# Redesigning a nanobody against glutathione S-transferase A

The target is the C-terminal domain of guinea pig (Cavia porcellus) glutathione S-transferase A.

Target sequence: DTKERLLIDMYTEGMTDLYELFFKVILAPPEEKDAAKSLIKDRAKNRFLPAFEKVLKSHGQGYLVGNKLSKADILLTELLYMVEEFDASLLANFTLLQALKTRVSNLPNVKKFLQPGSQRKPF

Starting nanobody, numbered sequentially along the chain: QWQLVESGGGLVQAGGSLRLSCTASGFAIAKYFIGWYRQTAGNEREWVAFIIPGGMEGYADSVKGRFTISRDNAKNTVYLQMNSLKPEDTAVYYCAAVSFFDPLESWGQGTPVTVSS

In silico complex, binder last:
């Protein structure tokens, strides 16, 4: 419905800001890479992860919106894999997010699209 | 071998449109984080847009509302539709498959875009 669609769009847009930092880090000169990575760690730990953990805690349900799978859950799970690959310790205190990641990752039609770890170029 | 090739650039007047293509060979483009970047004369390369395997898109503030990224899995291609072009959009545009742990060590040739006033 319309309320659920607005929430899905809002959560999706909230994830975009963290992805943007990831795409920018490859442009950082070597002397600035550590600072760029620290910004990502800070934003994830102190802003993005707590915000989404709070959403799950606020209704006690296993999905972000409407107690059912939506694109927001799939996209968040993909982001959580990226965060975990970046620094596995970042998720340690976010047990509801860890449960969401596992739940969504084990769905049959989703599992083949979610890949933990880095993707390597051919060289 | 794995390759991304940019195309579709050219000369266009301000207010005009161009569609850039980023075509992959050797791998399925839909499985990767794809970014468009650009480099203006005398400046550092900057991020423009991204699309991820799940379909989420993101845009730099300078292009929001004017540029649209999309993916055609059948053609193994990511597109950048550029509308309402401005002279400051003049740049060589590059696409890249992005891996967080593998630094991007080389860029393709890019596709030059010139926007005349």
């Amino acid at each position: 419905d319309t309320k659920e669609r607005l929430l899905i769009d809002m959560y999706t847009e909230g994830m975009t800001d963290l992805y943007e930092l990831f795409f920018k880090v490859i442009l950082a000169p070597p002397e600035e890479k550590d600072a760029a990575k620290s910004l990502i760690k800070d934003r994830a730990k102190n802003r993005f992860l707590p915000a989404f953990e709070k959403v799950l805690k606020s209704h006690g349900q296993g999905y972000l919106v409407g107690n059912k799978l939506s694109k927001a859950d799939i996209l968040l799970t993909e982001l959580l894999y990226m965060v975990e690959e970046f620094d596995a310790s970042l998720l340690a205190n976010f047990t509801l997010l860890q449960a969401l990641k596992t739940r969504v990752s084990n769905l049959p039609n989703v599992k083949k699209f979610l890949q933990p770890g880095s993707q390597r170029k051919p060289f | 071998q794995w390759q991304l090739v940019e195309s579709g650039g050219g000369l266009v007047q301000a207010g005009g449109s161009l569609r850039l293509s980023c075509t992959a060979s050797g791998f399925a483009i839909a499985k990767y984080f794809i970014g468009w970047y650009r480099q203006t004369a005398g400046n550092e390369r900057e991020w423009v847009a991204f699309i991820i395997p799940g379909g989420m898109e993101g845009y730099a503030d300078s292009v929001k509302g004017r540029f649209t990224i999309s993916r055609d899995n059948a053609k193994n291609t990511v597109y950048l539709q550029m509308n309402s072009l401005k002279p400051e959009d003049t740049a060589v545009y590059y696409c890249a498959a992005v891996s967080f742990f593998d630094p991007l060590e080389s860029w393709g040739q890019g596709t030059p875009v010139t926007v005349s006033s």

Every structure and binding outcome here is computed, not measured.

## 1. What do F to M at position 50 and P to R at position 53 do?

Prediction: Modelled binding is far weaker, so the starting design remains the reference.

In the binder's CDR2, F50 lies against target T16, Y19 and F23, while P53 touches target E78. Arginine might seem a natural partner for that glutamate, but the variant has no reliable placement. Losing the flat ring, the rigid proline or both may be responsible.

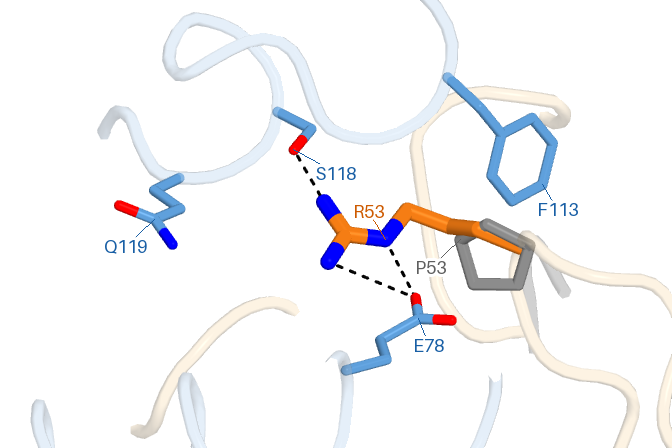
P to R at position 53 near target E78 and Q119, with the old side chain gray, the new one orange and target residues blue. Here and below, any dashes link polar atoms that lie close in one sampled model; the text goes by what most predictions agree on, which may be fewer bonds.

## 2. What about F to L at position 50, E to D at 57, F to P at 101 and D to S at 102?

Prediction: The set is computed to be highly unfavorable and is dropped.

The model cannot settle on a complex. Binder E57 and D102 had no steady contacts, so suspicion falls on the lost aromatic rings: F50, and F101 beside target E85 and F86.

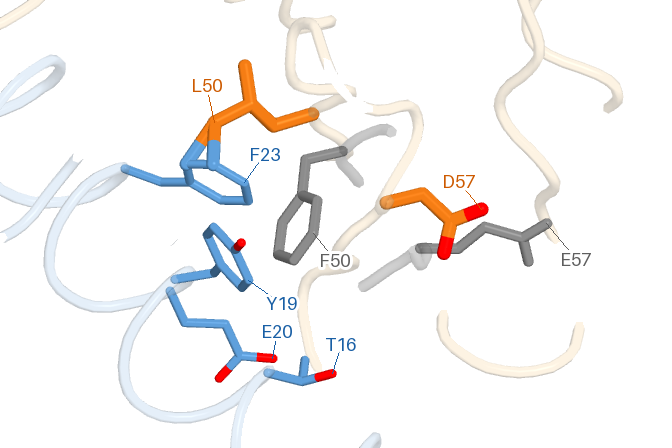
F to L at position 50 and E to D at 57, with target T16, Y19, E20 and F23.

## 3. What follows from F to P at position 33, I to L at 52, P to L at 53 and F to I at 100?

Prediction: Computed binding is essentially unchanged, and the reference stays.

Binder F33 touched target Y19, F23, E78 and M82; proline keeps only F23. Binder L52 also loses target E78, but L53 hydrogen-bonds to it through the backbone, and I100 reaches target F86 as well as F22. The gains and losses may cancel.

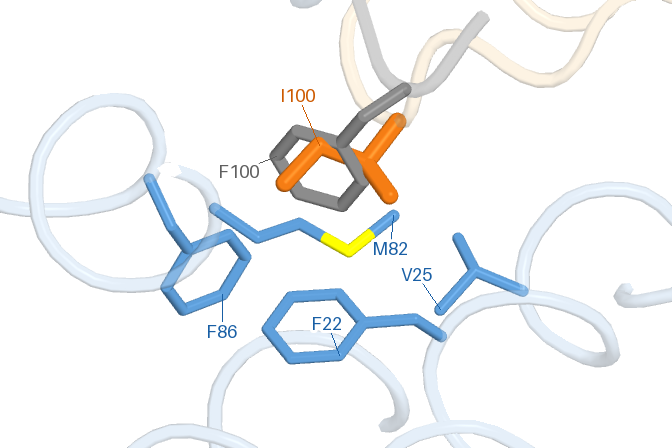
F to I at position 100, with target F22, V25, M82 and F86.

## 4. How do F to R at position 33 and I to N at position 52 fare?

Prediction: The pair is predicted to impair binding and is not kept.

Binder R33 hydrogen-bonds to target Q119, and N52 to target Y19 and E78. However, both positions stop packing against Y19, and position 52 leaves target F23. Polar groups must shed water to bind, so the new bonds probably fail to repay the lost hydrophobic contact.

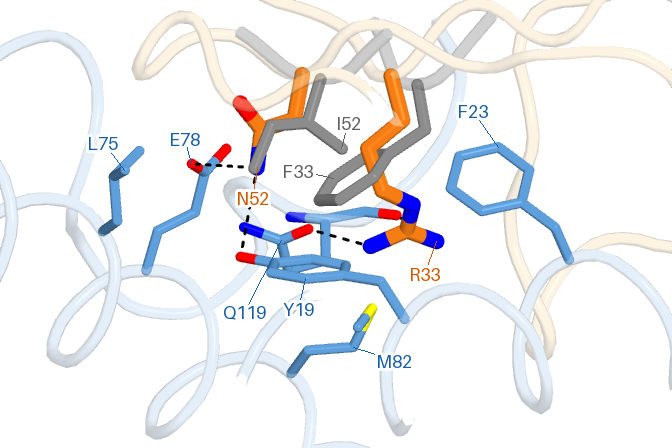
F to R at position 33 and I to N at 52, with target Y19, F23, E78 and Q119.

## 5. What comes of K to D at position 31, M to S at 56, F to K at 101 and P to L at 103?

Prediction: The modelled interaction gets stronger, and all four replacements enter the reference.

The nanobody shifts on the target. Where P103 had no steady partner, L103 nestles among target F22, I26, K33, A36, K37 and I40, with a backbone hydrogen bond to K33. Leucine suits these nonpolar side chains and lysine stems. Binder D31 gains a backbone hydrogen bond to target R120, Y32 engages target K121 and F123, and K64 forms a salt bridge with target E13.

Meanwhile, binder S56 and K101 only graze the surface, where their predecessors made firm contact. L103 is a plausible source of the gain, but its effect is not isolated.

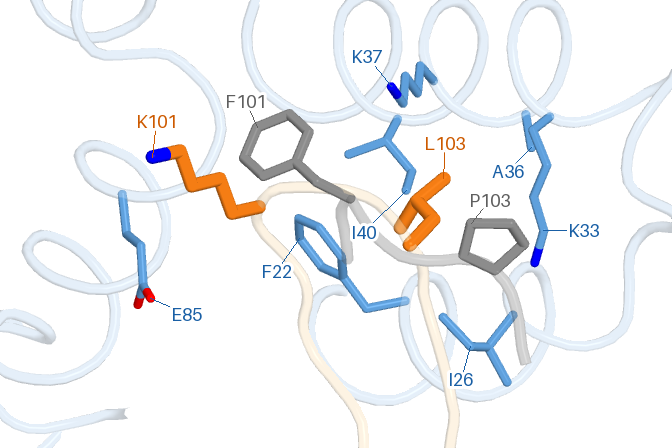
P to L at position 103 and F to K at 101, with the old binder overlaid on the new pose near target F22, I26, K33 and E85.

## 6. What do V to I at position 98 and F to E at position 100 change?

Prediction: Expected binding is much weaker, and neither is retained.

Binder V98 and F100 together cover target F22, F23, I26 and M82. The variant finds no dependable pose, plausibly because burying a charge on this oily patch is costly, though isoleucine could also crowd it.

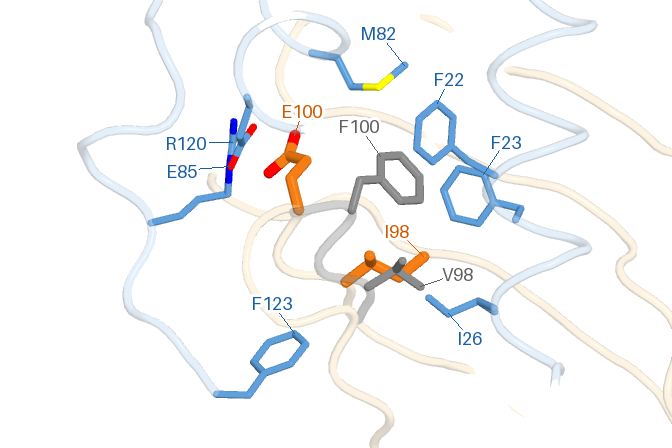
F to E at position 100 and V to I at 98, overlaid on the earlier pose near target F22, F23, I26 and M82.

## 7. What about A to K at position 97, S to V at 99, K to F at 101 and L to I at 104?

Prediction: These are computed to be strongly unfavorable, so the reference holds.

Binder A97, S99 and L104 all touch target F123, and altering them together may spoil the fit around its ring. Position 101 merely regains its original residue. Without a trustworthy structure, the cause stays open.

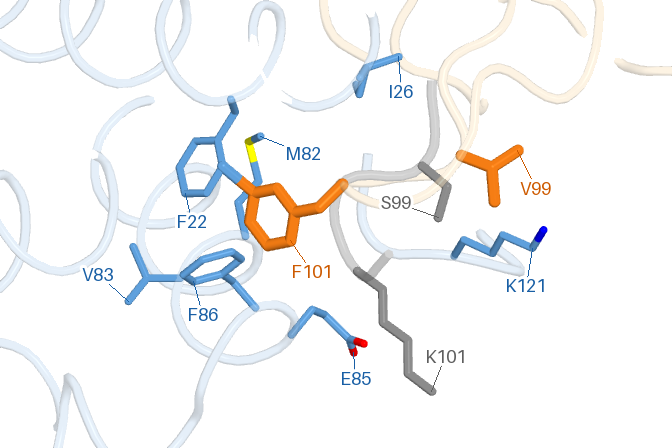
K to F at position 101 and S to V at 99, with target E85, F86 and K121.

## 8. How do G to E at position 35 and L to I at position 103 play out?

Prediction: Modelled binding falls sharply, and the pair is discarded.

No convincing complex emerges. Binder G35 sits at the edge of target F23, where glutamate would add bulk and charge. Isoleucine branches closer to the backbone than leucine and might fit less well beside target I26 and I40.

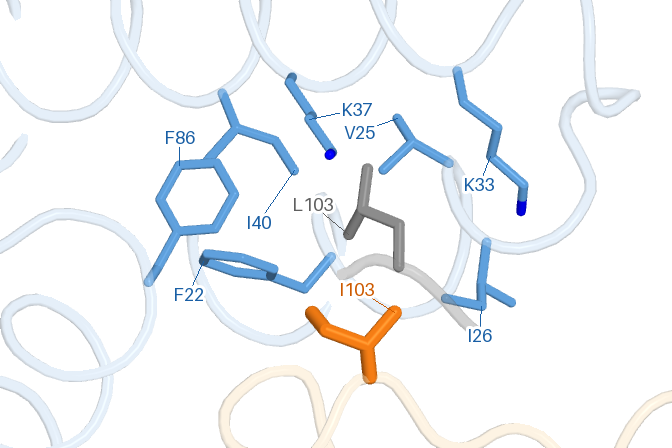
L to I at position 103, overlaid on the earlier pose near target F22, I26 and I40.

## 9. What follows from I to V at position 52, G to E at 54, Y to L at 59 and L to K at 103?

Prediction: The set is predicted to impair binding severely and is left behind.

The variant's placement is uncertain. Lysine would bring charge into the largely nonpolar site of binder L103. Binder G54 hydrogen-bonds through its backbone to target E78, which a glutamate could repel.

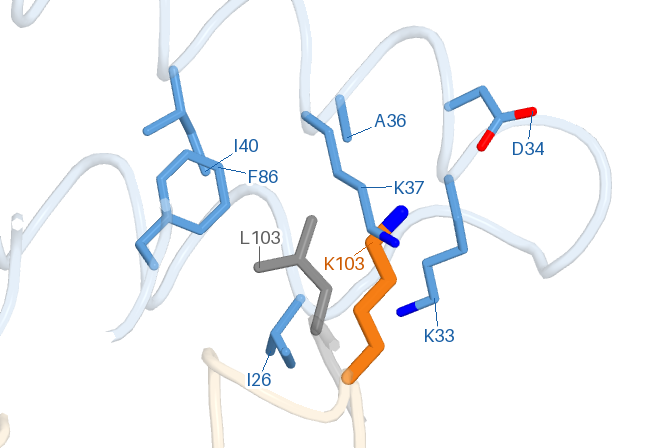
L to K at position 103, overlaid on the earlier pose near target I26, K33, K37 and I40.

## 10. What comes of G to Q at position 35, V to Y at 98, S to W at 99 and L to Y at 103?

Prediction: The modelled interaction gets far weaker, leaving the reference in place.

Every replacement adds bulk at positions already close to target F23, I26 or F123. Overcrowding is a reasonable guess, though there is no reliable pose to confirm it.

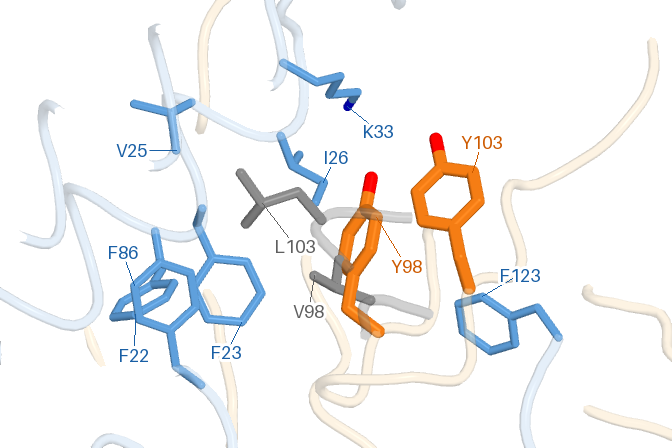
L to Y at position 103 and V to Y at 98, overlaid on the earlier pose near target F22, F23 and I26.

## 11. What do I to M at position 34, F to S at 50, S to L at 99 and K to R at 101 do?

Prediction: Computed binding is much weaker, and none carries forward.

The nanobody cannot be placed with confidence. Serine is probably too small to replace binder F50 across target T16, Y19, E20 and F23, and L99 may crowd target F123.

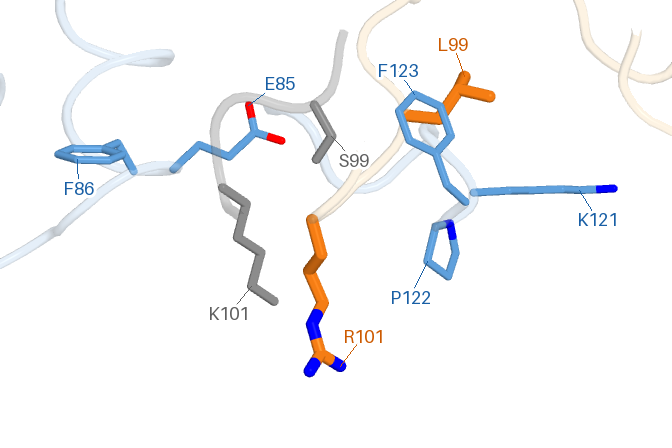
K to R at position 101 and S to L at 99, overlaid on the earlier pose near target E85, F86 and F123.

## 12. What about F to M at position 50, G to D at 54, Y to N at 59 and L to Y at 103?

Prediction: The combination is computed to be very unfavorable and is set aside.

It alters two broad hydrophobic contacts, binder F50 and L103, and puts an acid near target E78. Any of these could explain why no clear binding mode appears.

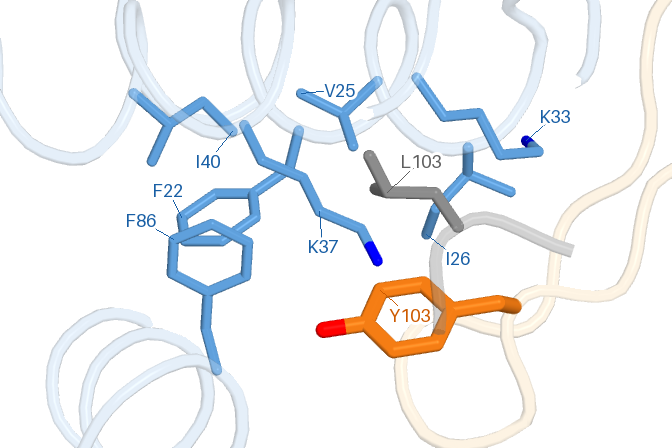
L to Y at position 103, with target F22, I26, K33 and I40.

## 13. How do A to T at position 28 and F to P at position 33 fare?

Prediction: The pair is predicted to improve binding, giving a new reference.

Position 28 has no steady target contact before or after. Binder P33 keeps target F23 and M82 but loses R120. Elsewhere, binder P53 now meets target M82, and S56 and F100 reach target Y19. The compact proline may let its neighbors settle closer, although an indirect contribution from T28 is possible.

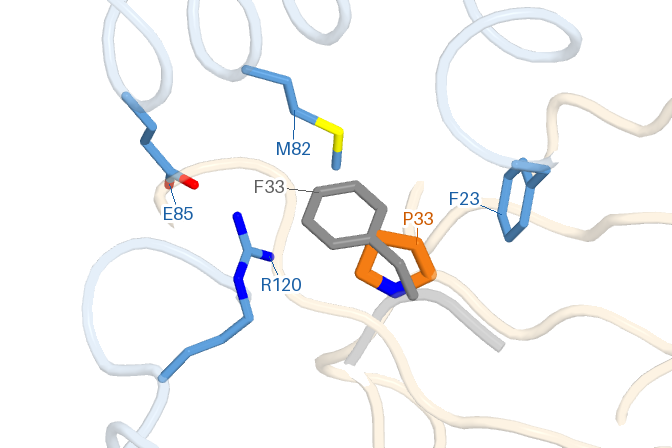
F to P at position 33, with target F23, M82, E85 and R120.

## 14. What follows from P to F at position 33, K to Y at 101, L to K at 104 and E to F at 105?

Prediction: Modelled binding weakens greatly, so the reference stands.

Binder F105 still touches target I26 but cannot keep glutamate's salt bridge to target K33, and K104 only brushes target F123. Binder F33 regains target R120, while D31 loses its hydrogen bond there. The drop exceeds the previous round's gain, suggesting that the CDR3 replacements contribute.

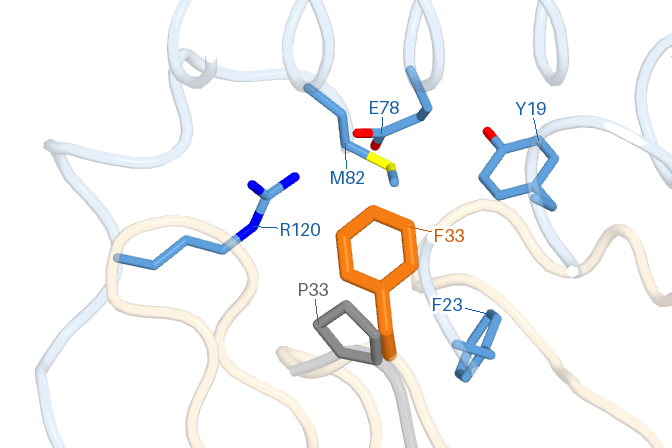
P to F at position 33, with target F23, M82 and R120.

## 15. What do I to M at position 34, I to M at 52, L to I at 104 and S to R at 106 change?

Prediction: Expected binding stays about level, and the set is not adopted.

Binder M52 preserves contact with target Y19, F23, E78 and M82, while I104 and R106 rest on target F123. Binder S56 gains hydrogen bonds to target E78, but P33, W47 and F50 lose some packing. Similar hydrophobic side chains seem tolerated here.

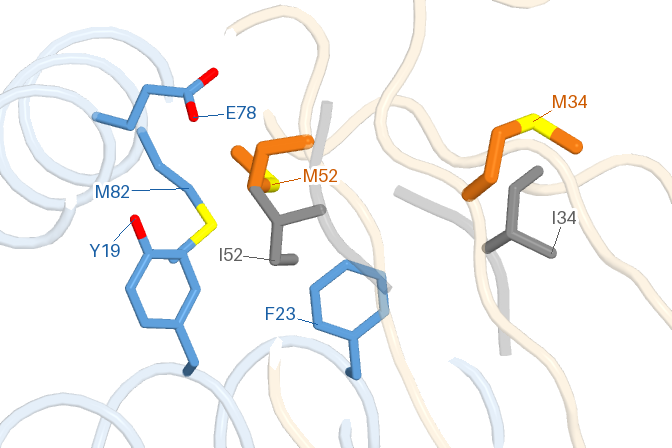
I to M at positions 52 and 34, with target Y19, F23, E78 and M82.

## 16. What comes of D to W at position 31, P to E at 33, F to S at 100 and L to Y at 103?

Prediction: The modelled interaction gets much weaker, and the reference is unchanged.

The pose shifts, and binder Y103 makes none of leucine's contacts. S100 hydrogen-bonds to target E85 but abandons target Y19, F22, F23 and M82. Binder E33 also loses M82, and W31 trades the bond to target R120 for contact with Q119 and K121. Lost hydrophobic burial is the likeliest explanation.

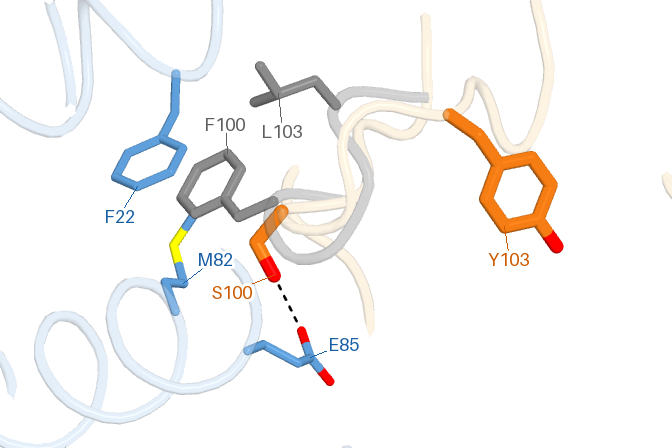
L to Y at position 103 and F to S at 100, with the old binder overlaid on the new pose near target F22, M82 and E85.

## 17. How do F to P at position 50 and G to H at position 54 play out?

Prediction: They are computed to be highly unfavorable and are dropped.

No credible pose is available to explain this. Proline removes the ring lying on target Y19 and F23 and may distort the binder's strand, while histidine could disturb the backbone bond to target E78.

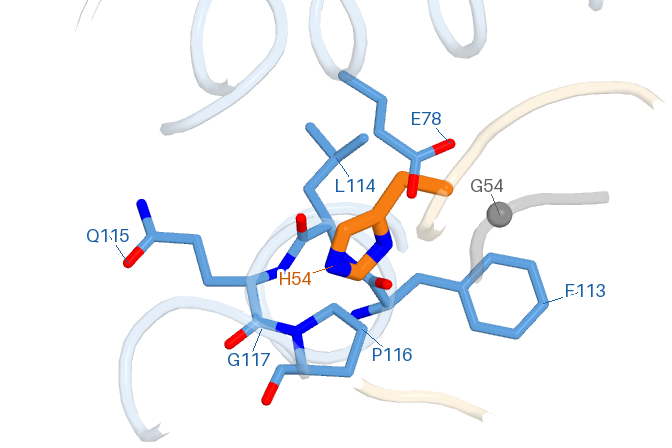
G to H at position 54, overlaid on the earlier pose near target E78, F113 and P116.

## 18. What about Y to Q at position 32, F to I at 50, P to K at 53 and F to A at 100?

Prediction: Computed binding is far weaker, and the reference remains.

The variant lacks a well-defined pose. It probably suffers from stripping out aromatic rings: binder Y32 against target R120 and F123, and binder F50 and F100 around target Y19 and F23.

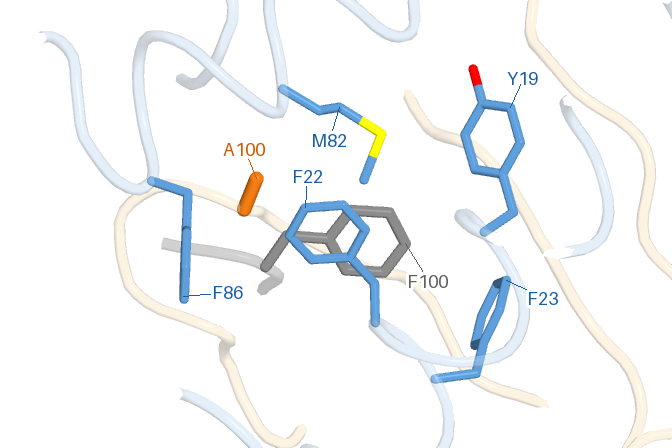
F to A at position 100, with target Y19, F22, F23 and M82.

## What this target wants from a binder

The best design comes from round 13, with predicted binding far stronger than at the start and a confidently modelled interface. It carries A to T at position 28, K to D at 31, F to P at 33, M to S at 56, F to K at 101 and P to L at 103.

Final sequence: QWQLVESGGGLVQAGGSLRLSCTASGFTIADYPIGWYRQTAGNEREWVAFIIPGGSEGYADSVKGRFTISRDNAKNTVYLQMNSLKPEDTAVYYCAAVSFKDLLESWGQGTPVTVSS

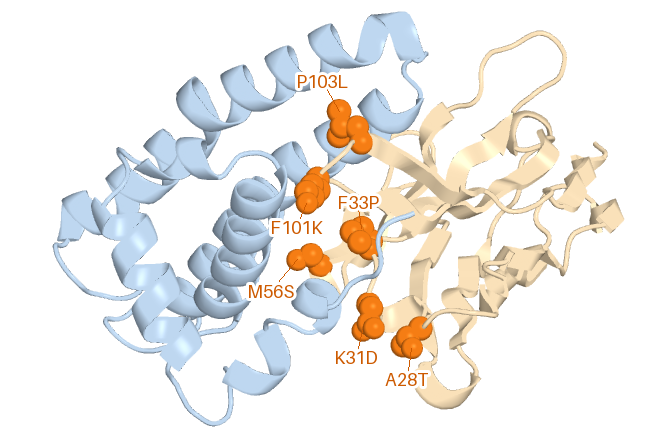
The final complex, with the target pale blue, the binder pale orange and side chains that differ from the start as orange spheres.

Replacements always came in groups, so preferences at single positions are inferences. The predictions favor hydrophobic cover for the target helix bearing Y19, F22, F23, I26 and L27. The binder supplies it with phenylalanines at 50 and 100, compact P33 and V98, a medium-sized nonpolar residue at 52, and framework Y37, W47 and W107. Leucine is favored at 103, between target F22, I26 and I40.

Around that core, the predictions favor binder Y32, a small residue at 99 and an aliphatic one at 104 against target F123. They also support keeping the backbone hydrogen bonds from binder D31 and G54 to target R120 and E78, and the salt bridges from binder K64 and E105 to target E13 and K33.

They argue against replacing binder F50 or L103, enlarging positions 35, 54, 98 or 99, and putting small or charged residues at 100. On this surface, new hydrogen bonds are not predicted to be worth a substantial loss of hydrophobic packing.